# Shaping a nanobody against prefoldin subunit 2

The target is prefoldin subunit 2 from Saccharomycetaceae, part of a chaperone that assists protein folding.

Target sequence: MEQRNNVFQAKYNEYKQILEELQTKIIELGHDKDEHTIVIKTLKDAEPTRKCYRMIGGALVESDVQTSLPILETKKENIEGTISKMKETLIQTAKEFEKWKKDNKIQVVKN

The site lies on helices, spanning K11 to E28 and T82 to E96. It mixes charged and polar side chains with hydrophobic ones such as Y15, I18, L22 and M86.

The binder is a 126-residue nanobody, numbered sequentially rather than by an antibody scheme.

Starting sequence: EVQLLESGGGLVQAGDSLRLSCAASGRTSRLPTSGWFRQAPGKEREFVAAIRRITGKTYYADSVKGRFTISRDNAKNTVYLQMNSLKPEDTAIYYCAATWLLFDSDYYEPDEFDYWGQGTQVTVSS

Folding the sequences together gives this model.
Amino acid sequence: MEQRNNVFQAKYNEYKQILEELQTKIIELGHDKDEHTIVIKTLKDAEPTRKCYRMIGGALVESDVQTSLPILETKKENIEGTISKMKETLIQTAKEFEKWKKDNKIQVVKN
Amino acid sequence: EVQLLESGGGLVQAGDSLRLSCAASGRTSRLPTSGWFRQAPGKEREFVAAIRRITGKTYYADSVKGRFTISRDNAKNTVYLQMNSLKPEDTAIYYCAATWLLFDSDYYEPDEFDYWGQGTQVTVSS
């Protein structure tokens, strides 16, 4: 019956969807990390009490360097941690996908 | 705004059954692992169960094995927790969660999950 082929196609599409979503999110987070890196570098050269502004929910919020710098460094570290977790998931999912494709070719060869 | 939405909580008596649902939308419907956590009054949030989206493999905390069953419907956007033989110590707020990690053990810390619902109350009276 065609039930087995439908199951294989659905699982193939799920693997592709997860891999694509992981890759897309990793790229988005990479851009966020790079932006934080640039701002952190700039703030490290400024006086700690110097006023600065952050965009929060579409609004500019007044702050200063000594308050903003640790917040930005923590955010960058969190982004890096998430990227690392997602890269491991991407690698493991890709390995599972290749194994799954190989196993099904072995099963399909039989008449 | 809310990407994980729990439902199905309520007040029941010991020995009863209850089924919780978690509807996922947006990005959370595409993550590889979904799960349930719970938090009793005065206690830390603890792992209950998890399911991998692609393989359907399930994982359970020791305290719920044999009584609770996590499952996923064919729509792929809803995860369920069937809770049987409920006890007063199962009283808690139950949270749906999702993570980018692939789950391969019967224990996870809450900080290993990336998305959370707002919770649904389950109260089991004696």
């Amino acid at each position: 019956m065609e039930q087995r082929n439908n199951v294989f196609q659905a699982k193939y599409n799920e693997y592709k969807q997860i891999l694509e979503e992981l890759q897309t999110k990793i790229i988005e987070l990479g851009h966020d990390k790079d932006e934080h890196t640039i701002v952190i570098k700039t703030l490290k050269d400024a006086e700690p009490t110097r006023k600065c502004y952050r965009m929060i929910g579409g609004a500019l919020v007044e702050s200063d360097v000594q308050t903003s710098l640790p917040i930005l460094e923590t955010k960058k570290e969190n982004i890096e941690g998430t990227i690392s977790k997602m890269k491991e998931t991407l690698i493991q999912t890709a390995k599972e996908f290749e194994k799954w494709k190989k196993d099904n070719k072995i099963q399909v060869v039989k008449n | 705004e809310v990407q994980l939405l729990e439902s199905g909580g309520g007040l029941v008596q010991a020995g009863d059954s209850l089924r919780l649902s978690c509807a996922a939308s947006g990005r959370t419907s595409r993550l590889p692992t979904s799960g349930w956590f719970r938090q009793a009054p005065g206690k830390e949030r603890e792992f209950v169960a998890a399911i991998r989206r692609i393989t359907g493999k399930t994982y359970y905390a020791d305290s719920v094995k044999g009584r609770f069953t996590i499952s996923r419907d064919n729509a792929k956007n809803t995860v369920y927790l069937q809770m049987n033989s409920l006890k007063p110590e199962d009283t808690a707020i139950y949270y749906c969660a999702a993570t980018w990690l692939l789950f391969d053990s019967d224990y996870y810390e809450p900080d290993e999950f990336d998305y959370w619902g707002q919770g649904t109350q389950v109260t089991v009276s004696s």

Every structure and binding effect here is computed, not measured. Each trial makes two swaps in the parent sequence, the best binder so far, and is judged against it.

## 1. R27Y and D114W

What happens when aromatics replace charges in CDR1 and CDR3? Predicted affinity is lower. Binder R27 formed salt bridges with target E21 and E28, while D114 had no stable contact. Losing those bridges may matter, but the variant cannot be placed reliably, leaving the cause open.

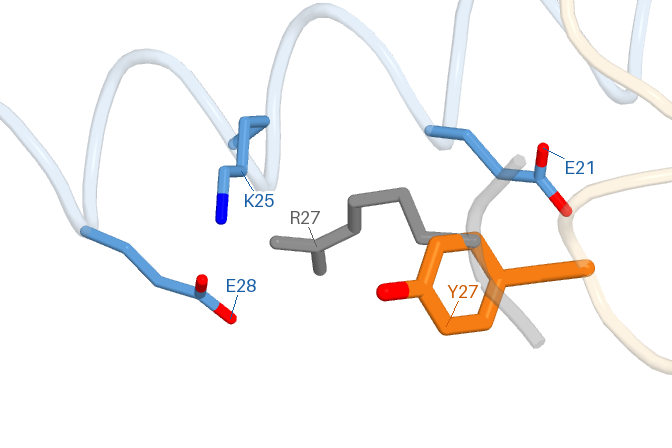
R27Y near target E21, K25 and E28, with the old side chain gray, the new one orange and target residues blue. In every panel, a dashed line is a polar contact in that particular model; a bond that most other predictions lack is treated as absent in the text.

## 2. I54Q and E112A

How does a CDR2 glutamine fare alongside a CDR3 alanine? The pair is disfavored by the calculation. Binder I54 nestled among target K11, E14, Y15 and I18, whereas E112 made no lasting contact. A long polar amide may suit that patch poorly, though the new binding geometry is uncertain.

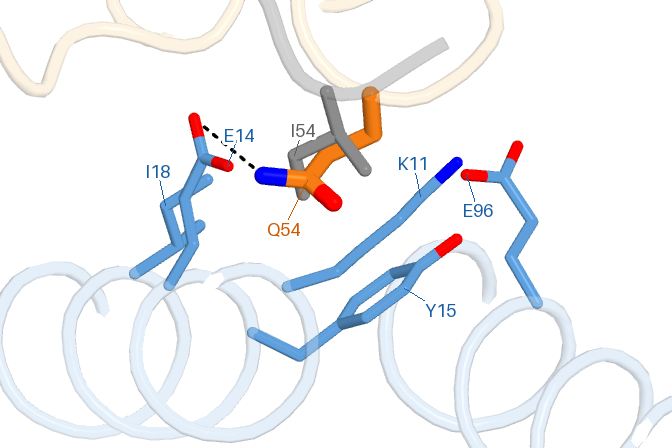
I54Q with target K11, E14, Y15, I18 and E96.

## 3. R52S and I54Q

What if that glutamine comes with a nearby serine? The variant ranks worse, and no dependable complex emerges. Serine cannot reproduce binder R52's salt bridge to target E96, but I54Q could also account for the result.

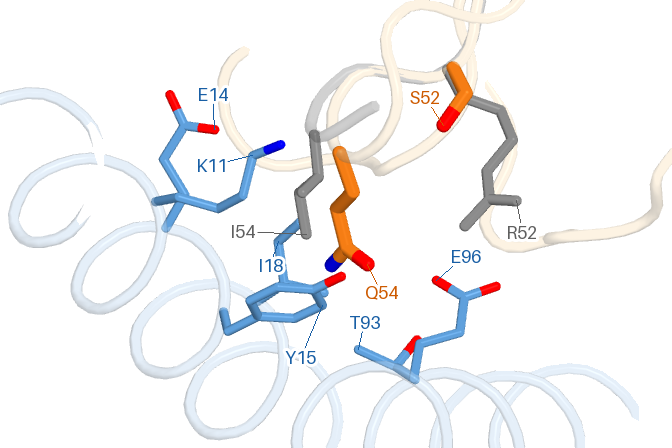
I54Q and R52S, overlaid on the parent's pose, with target K11, E14, Y15, I18, T93 and E96.

## 4. R52K and L101E

What about lysine in CDR2 and glutamate in CDR3? They are predicted to impair binding. Lysine keeps the charge that paired with target E96 but has less reach, and glutamate replaces a leucine that lay against target K85. The structure is too uncertain to show whether either forms a salt bridge.

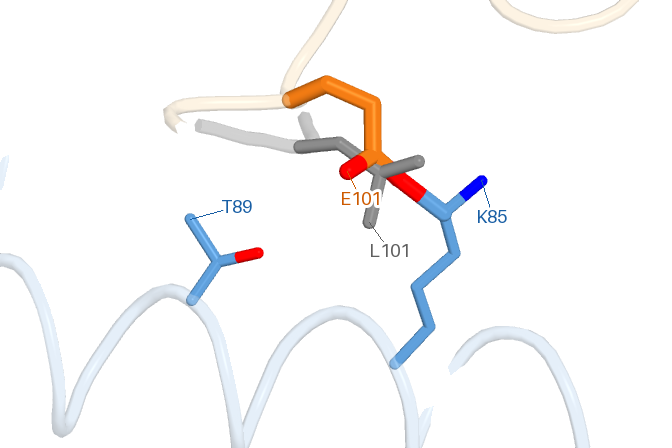
L101E with target K85 and T89.

## 5. R52K and F103Y

Does the lysine behave differently beside a CDR3 tyrosine? The predicted effect is again negative, with no trustworthy placement. Binder F103 had no regular contact, so suspicion falls on R52K: target E96 may prefer arginine's broad charged tip.

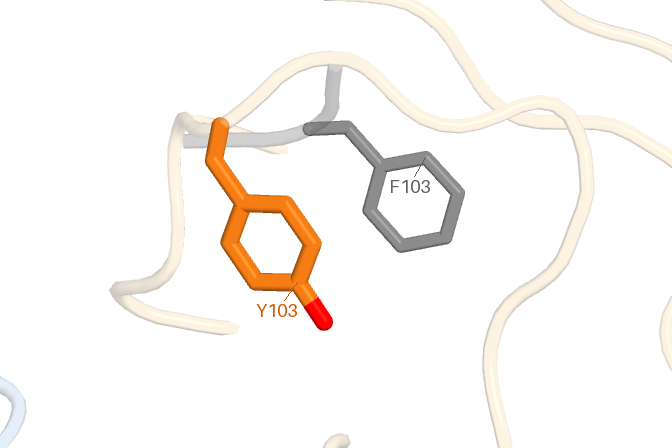
F103Y, overlaid on the parent's pose, with no target residue close enough to draw.

## 6. E112D and D114P

What do a shorter acid and a proline do in CDR3? Predicted affinity is essentially unchanged. Neither original residue engaged the target consistently. Binder D112 now pairs with target K85 while P114 stays clear, so a new salt bridge need not bring a net gain.

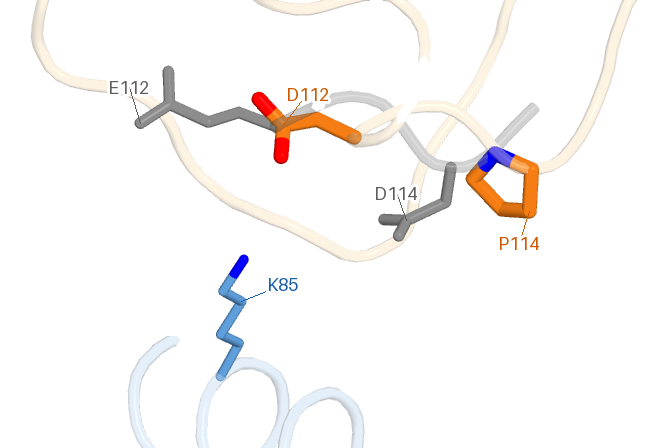
E112D and D114P with target K85.

## 7. D111N and D114N

What follows from neutralizing two CDR3 aspartates? The variant ranks about level. Binder D111 only grazed target K85, and neither asparagine holds a contact, suggesting that these charges contribute little.

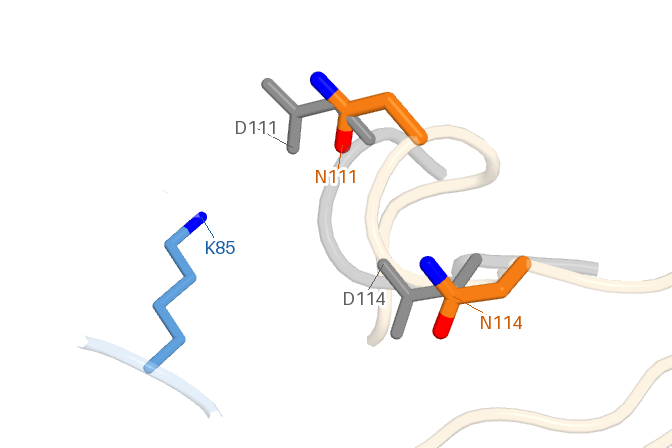
D111N and D114N with target K85.

## 8. I54T and D114A

How do threonine in CDR2 and alanine in CDR3 compare? The calculation has no clear preference. Binder T54 still rests on target Y15 and makes a backbone hydrogen bond with K11 and a hydrogen bond to E96. Binder R53 gains a salt bridge to target E14, and A114 remains uninvolved. The polar gains may offset lost packing on target E14 and I18.

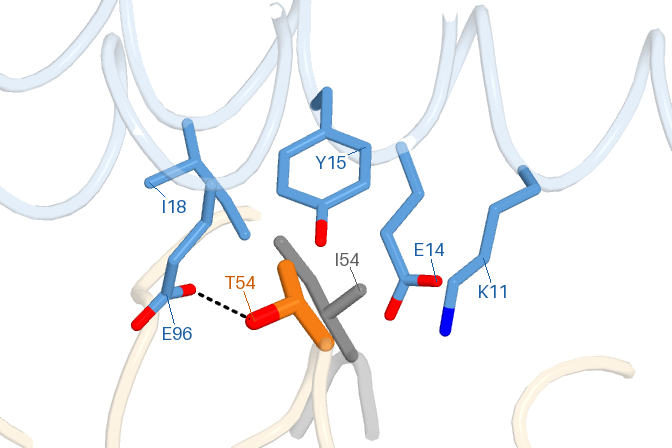
I54T with target K11, E14, Y15, I18 and E96.

## 9. R53E and D111T

What comes of a CDR2 charge reversal with a CDR3 threonine? Predicted affinity is higher, making this the parent sequence. Binder R53 had a hydrogen bond to target Q17 and leaned on I18; E53 merely brushes target E14, and T111 holds no contact.

Elsewhere, binder E1 gains a salt bridge to target K25, T28 meets target E21, and R30 moves against target E14. Binder R27 and R30 lose their bridges to E21. The benefit may come from this rearrangement, since the swapped residues' own contacts do not explain it.

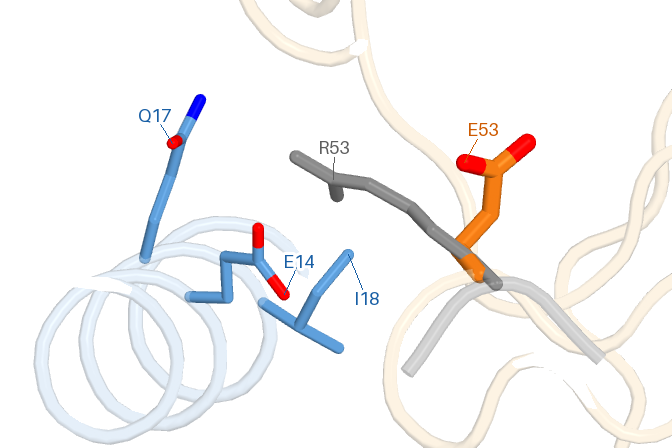
R53E with target E14, Q17 and I18.

## 10. T28F and L101F

What does a phenylalanine in both CDR1 and CDR3 do? The pair is favored by the calculation and carried forward. Binder T28 touched only target E21, but F28 spreads across E21, T24, K25 and E28. Binder F101 lies against target K85, as leucine did. Long charged side chains offer nonpolar stems for a ring to cover, so F28 is the likelier contributor.

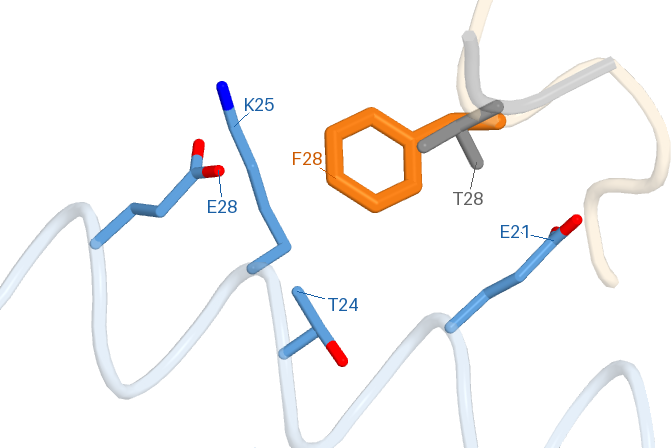
T28F with target E21, T24, K25 and E28.

## 11. R52D and L102H

How are a CDR2 aspartate and a CDR3 histidine received? Predicted affinity is far lower, and the binder finds no convincing position. Aspartate would put a negative charge where R52 paired with target E96. Histidine replaces a leucine that fitted against target T89 and Q92. Both repulsion and lost packing are plausible.

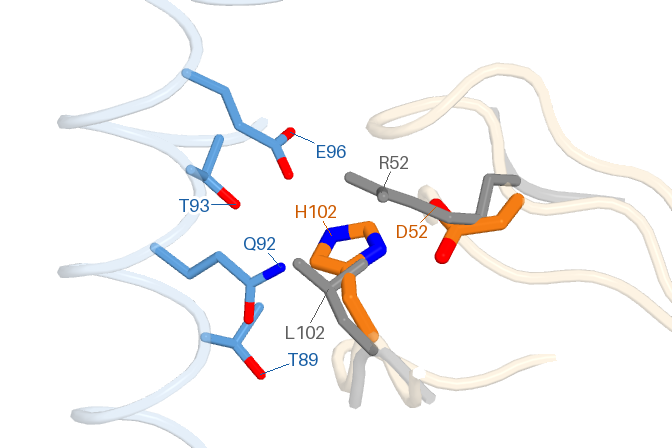
L102H and R52D, overlaid on the parent's pose, with target T89, Q92, T93 and E96.

## 12. E53R and D114A

What if arginine returns to CDR2, with alanine in CDR3? The predicted effect is positive, and both swaps are kept. Binder E53 had come to rest on target I18; R53 keeps that contact and adds a salt bridge to target E14. A114 stays out of contact, while binder R30 regains its bridge to target E21 and F101 reaches target T82.

Charge complementarity is a reasonable explanation. The gain in trial 9 may therefore have depended on D111T or on the surrounding sequence.

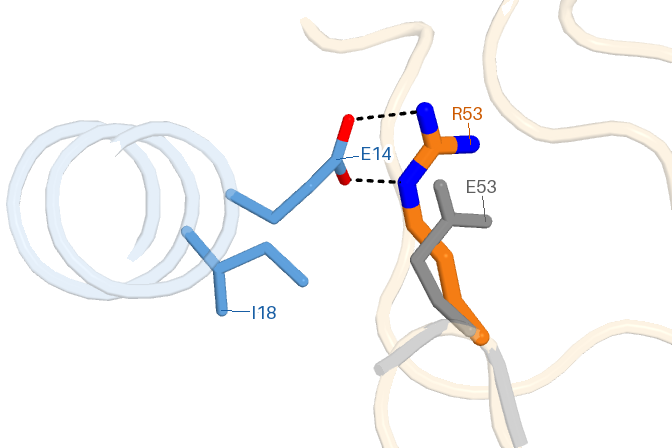
E53R with target E14 and I18.

## 13. F28T and F103L

What happens when two rings give way to smaller side chains? The design ranks worse. Binder T28 keeps none of F28's contacts with target E21, T24, K25 and E28, and position 103 makes none before or after. Binder E1 also loses its bridge to target K25. This supports, without isolating, a role for F28.

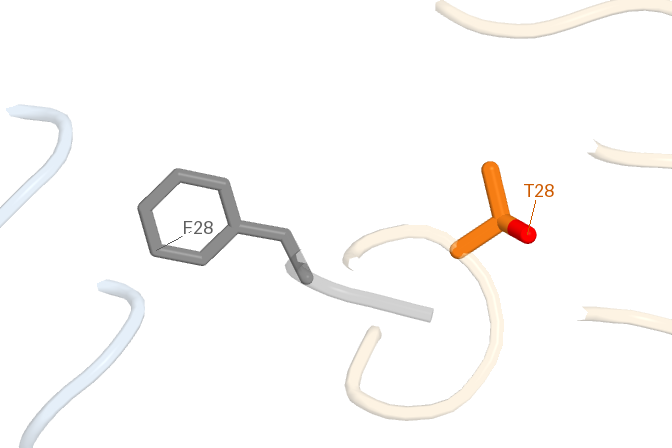
F28T, with the parent laid onto the new pose and no target residue close enough to draw.

## 14. I54Y and F101N

What about adding a ring in CDR2 and removing one in CDR3? This is predicted to impair binding severely, and the complex is poorly defined. Tyrosine may crowd the patch around target Y15 and I18 that held I54. Asparagine may also be a poor substitute for F101 against target T82, K85 and M86.

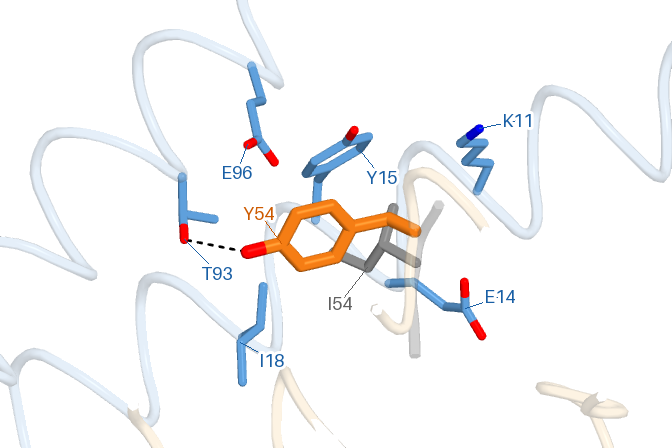
I54Y with target K11, E14, Y15, I18, T93 and E96.

## 15. F101A and F103V

What does trimming two CDR3 rings do? Predicted affinity hardly moves. Binder A101 gives up the packing on target T82, K85 and M86 and only skims T89, while V103 stays away from the target. The ring at 101 thus appears dispensable despite its contacts.

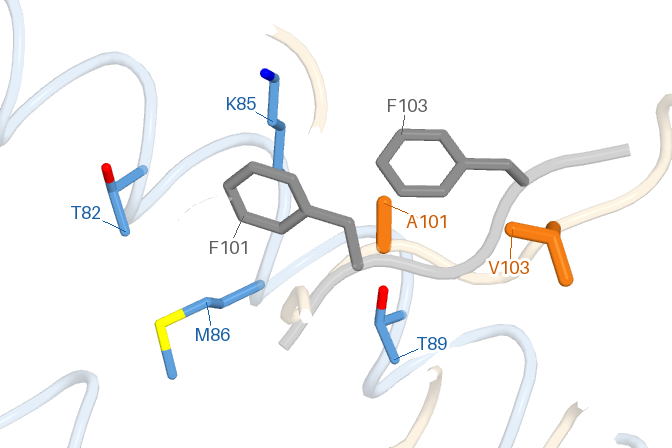
F101A and F103V with target T82, K85, M86 and T89.

## 16. F28L and I54Y

How does the CDR2 tyrosine fare with a CDR1 leucine? The pair is strongly disfavored by the calculation, with no reliable arrangement. Leucine may cover less of target E21, T24, K25 and E28 than F28 did. Still, two large losses now share I54Y, which suggests limited room near target Y15.

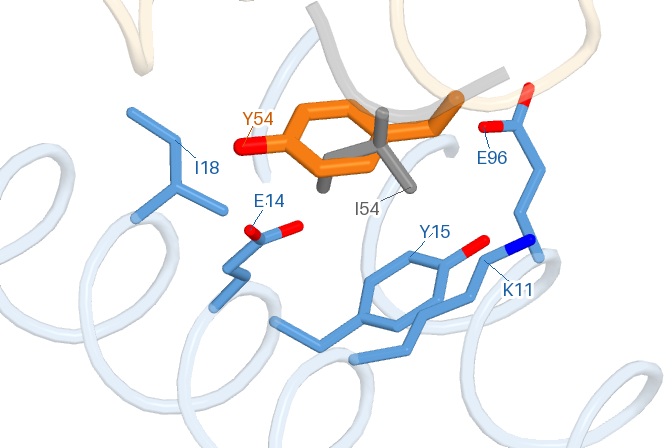
I54Y with target K11, E14, Y15, I18 and E96.

## 17. I54L and F101Y

What do two conservative swaps in CDR2 and CDR3 achieve? They rank about even with the parent sequence. Binder L54 preserves packing on target E14, Y15 and I18 and makes a backbone hydrogen bond with K11. Binder Y101 keeps target K85, loses M86 and hydrogen-bonds to T82. These interactions seem roughly equivalent to the old ones.

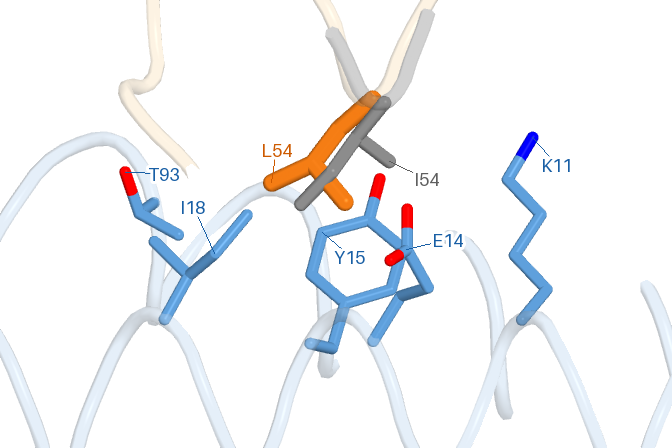
I54L with target K11, E14, Y15, I18 and T93.

## 18. L31K and F103S

What if hydrophobic residues in CDR1 and CDR3 turn polar? The swaps are predicted to improve binding and are adopted. Neither old residue had a persistent contact; binder K31 just grazes target I18, and S103 remains apart. The contacts do not explain the gain.

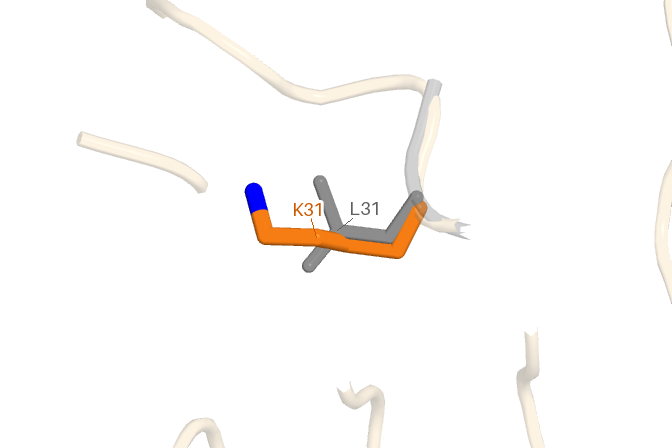
L31K, with no target residue close enough to draw.

## What this target wants

Trial 18 gives the best design, which ranks far better than the start and has a confidently predicted interface. It carries T28F, L31K, L101F, F103S, D111T and D114A.

Final sequence: EVQLLESGGGLVQAGDSLRLSCAASGRFSRKPTSGWFRQAPGKEREFVAAIRRITGKTYYADSVKGRFTISRDNAKNTVYLQMNSLKPEDTAIYYCAATWFLSDSDYYEPTEFAYWGQGTQVTVSS

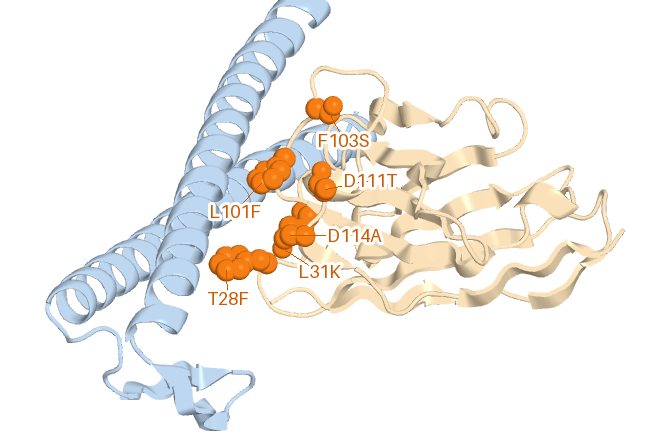
The final complex, with the target pale blue, the binder pale orange and side chains that differ from the start as orange spheres.

The predictions favor a broad ring at binder position 28, covering target E21, T24, K25 and E28. Around it, binder arginines meet target acids: R27 with E28, R52 with E96 and R53 with E14, though the evidence at 53 is mixed. At 54 they favor a modest side chain against target Y15, with isoleucine, leucine and threonine all tolerated.

In CDR3, binder W100 lies across target E21, L22, K25 and M86, and L102 against T89 and Q92. Both make backbone hydrogen bonds with T89, although W100 was never varied. Position 101 accepts aromatics or alanine, and 103, 111 and 114 need no target contact.

The calculations argue against replacing R52 or F28, or placing glutamine or tyrosine at 54. More tentatively, they disfavor tyrosine at 27, glutamate or asparagine at 101, and histidine at 102. Because swaps always came in pairs, each preference remains an inference.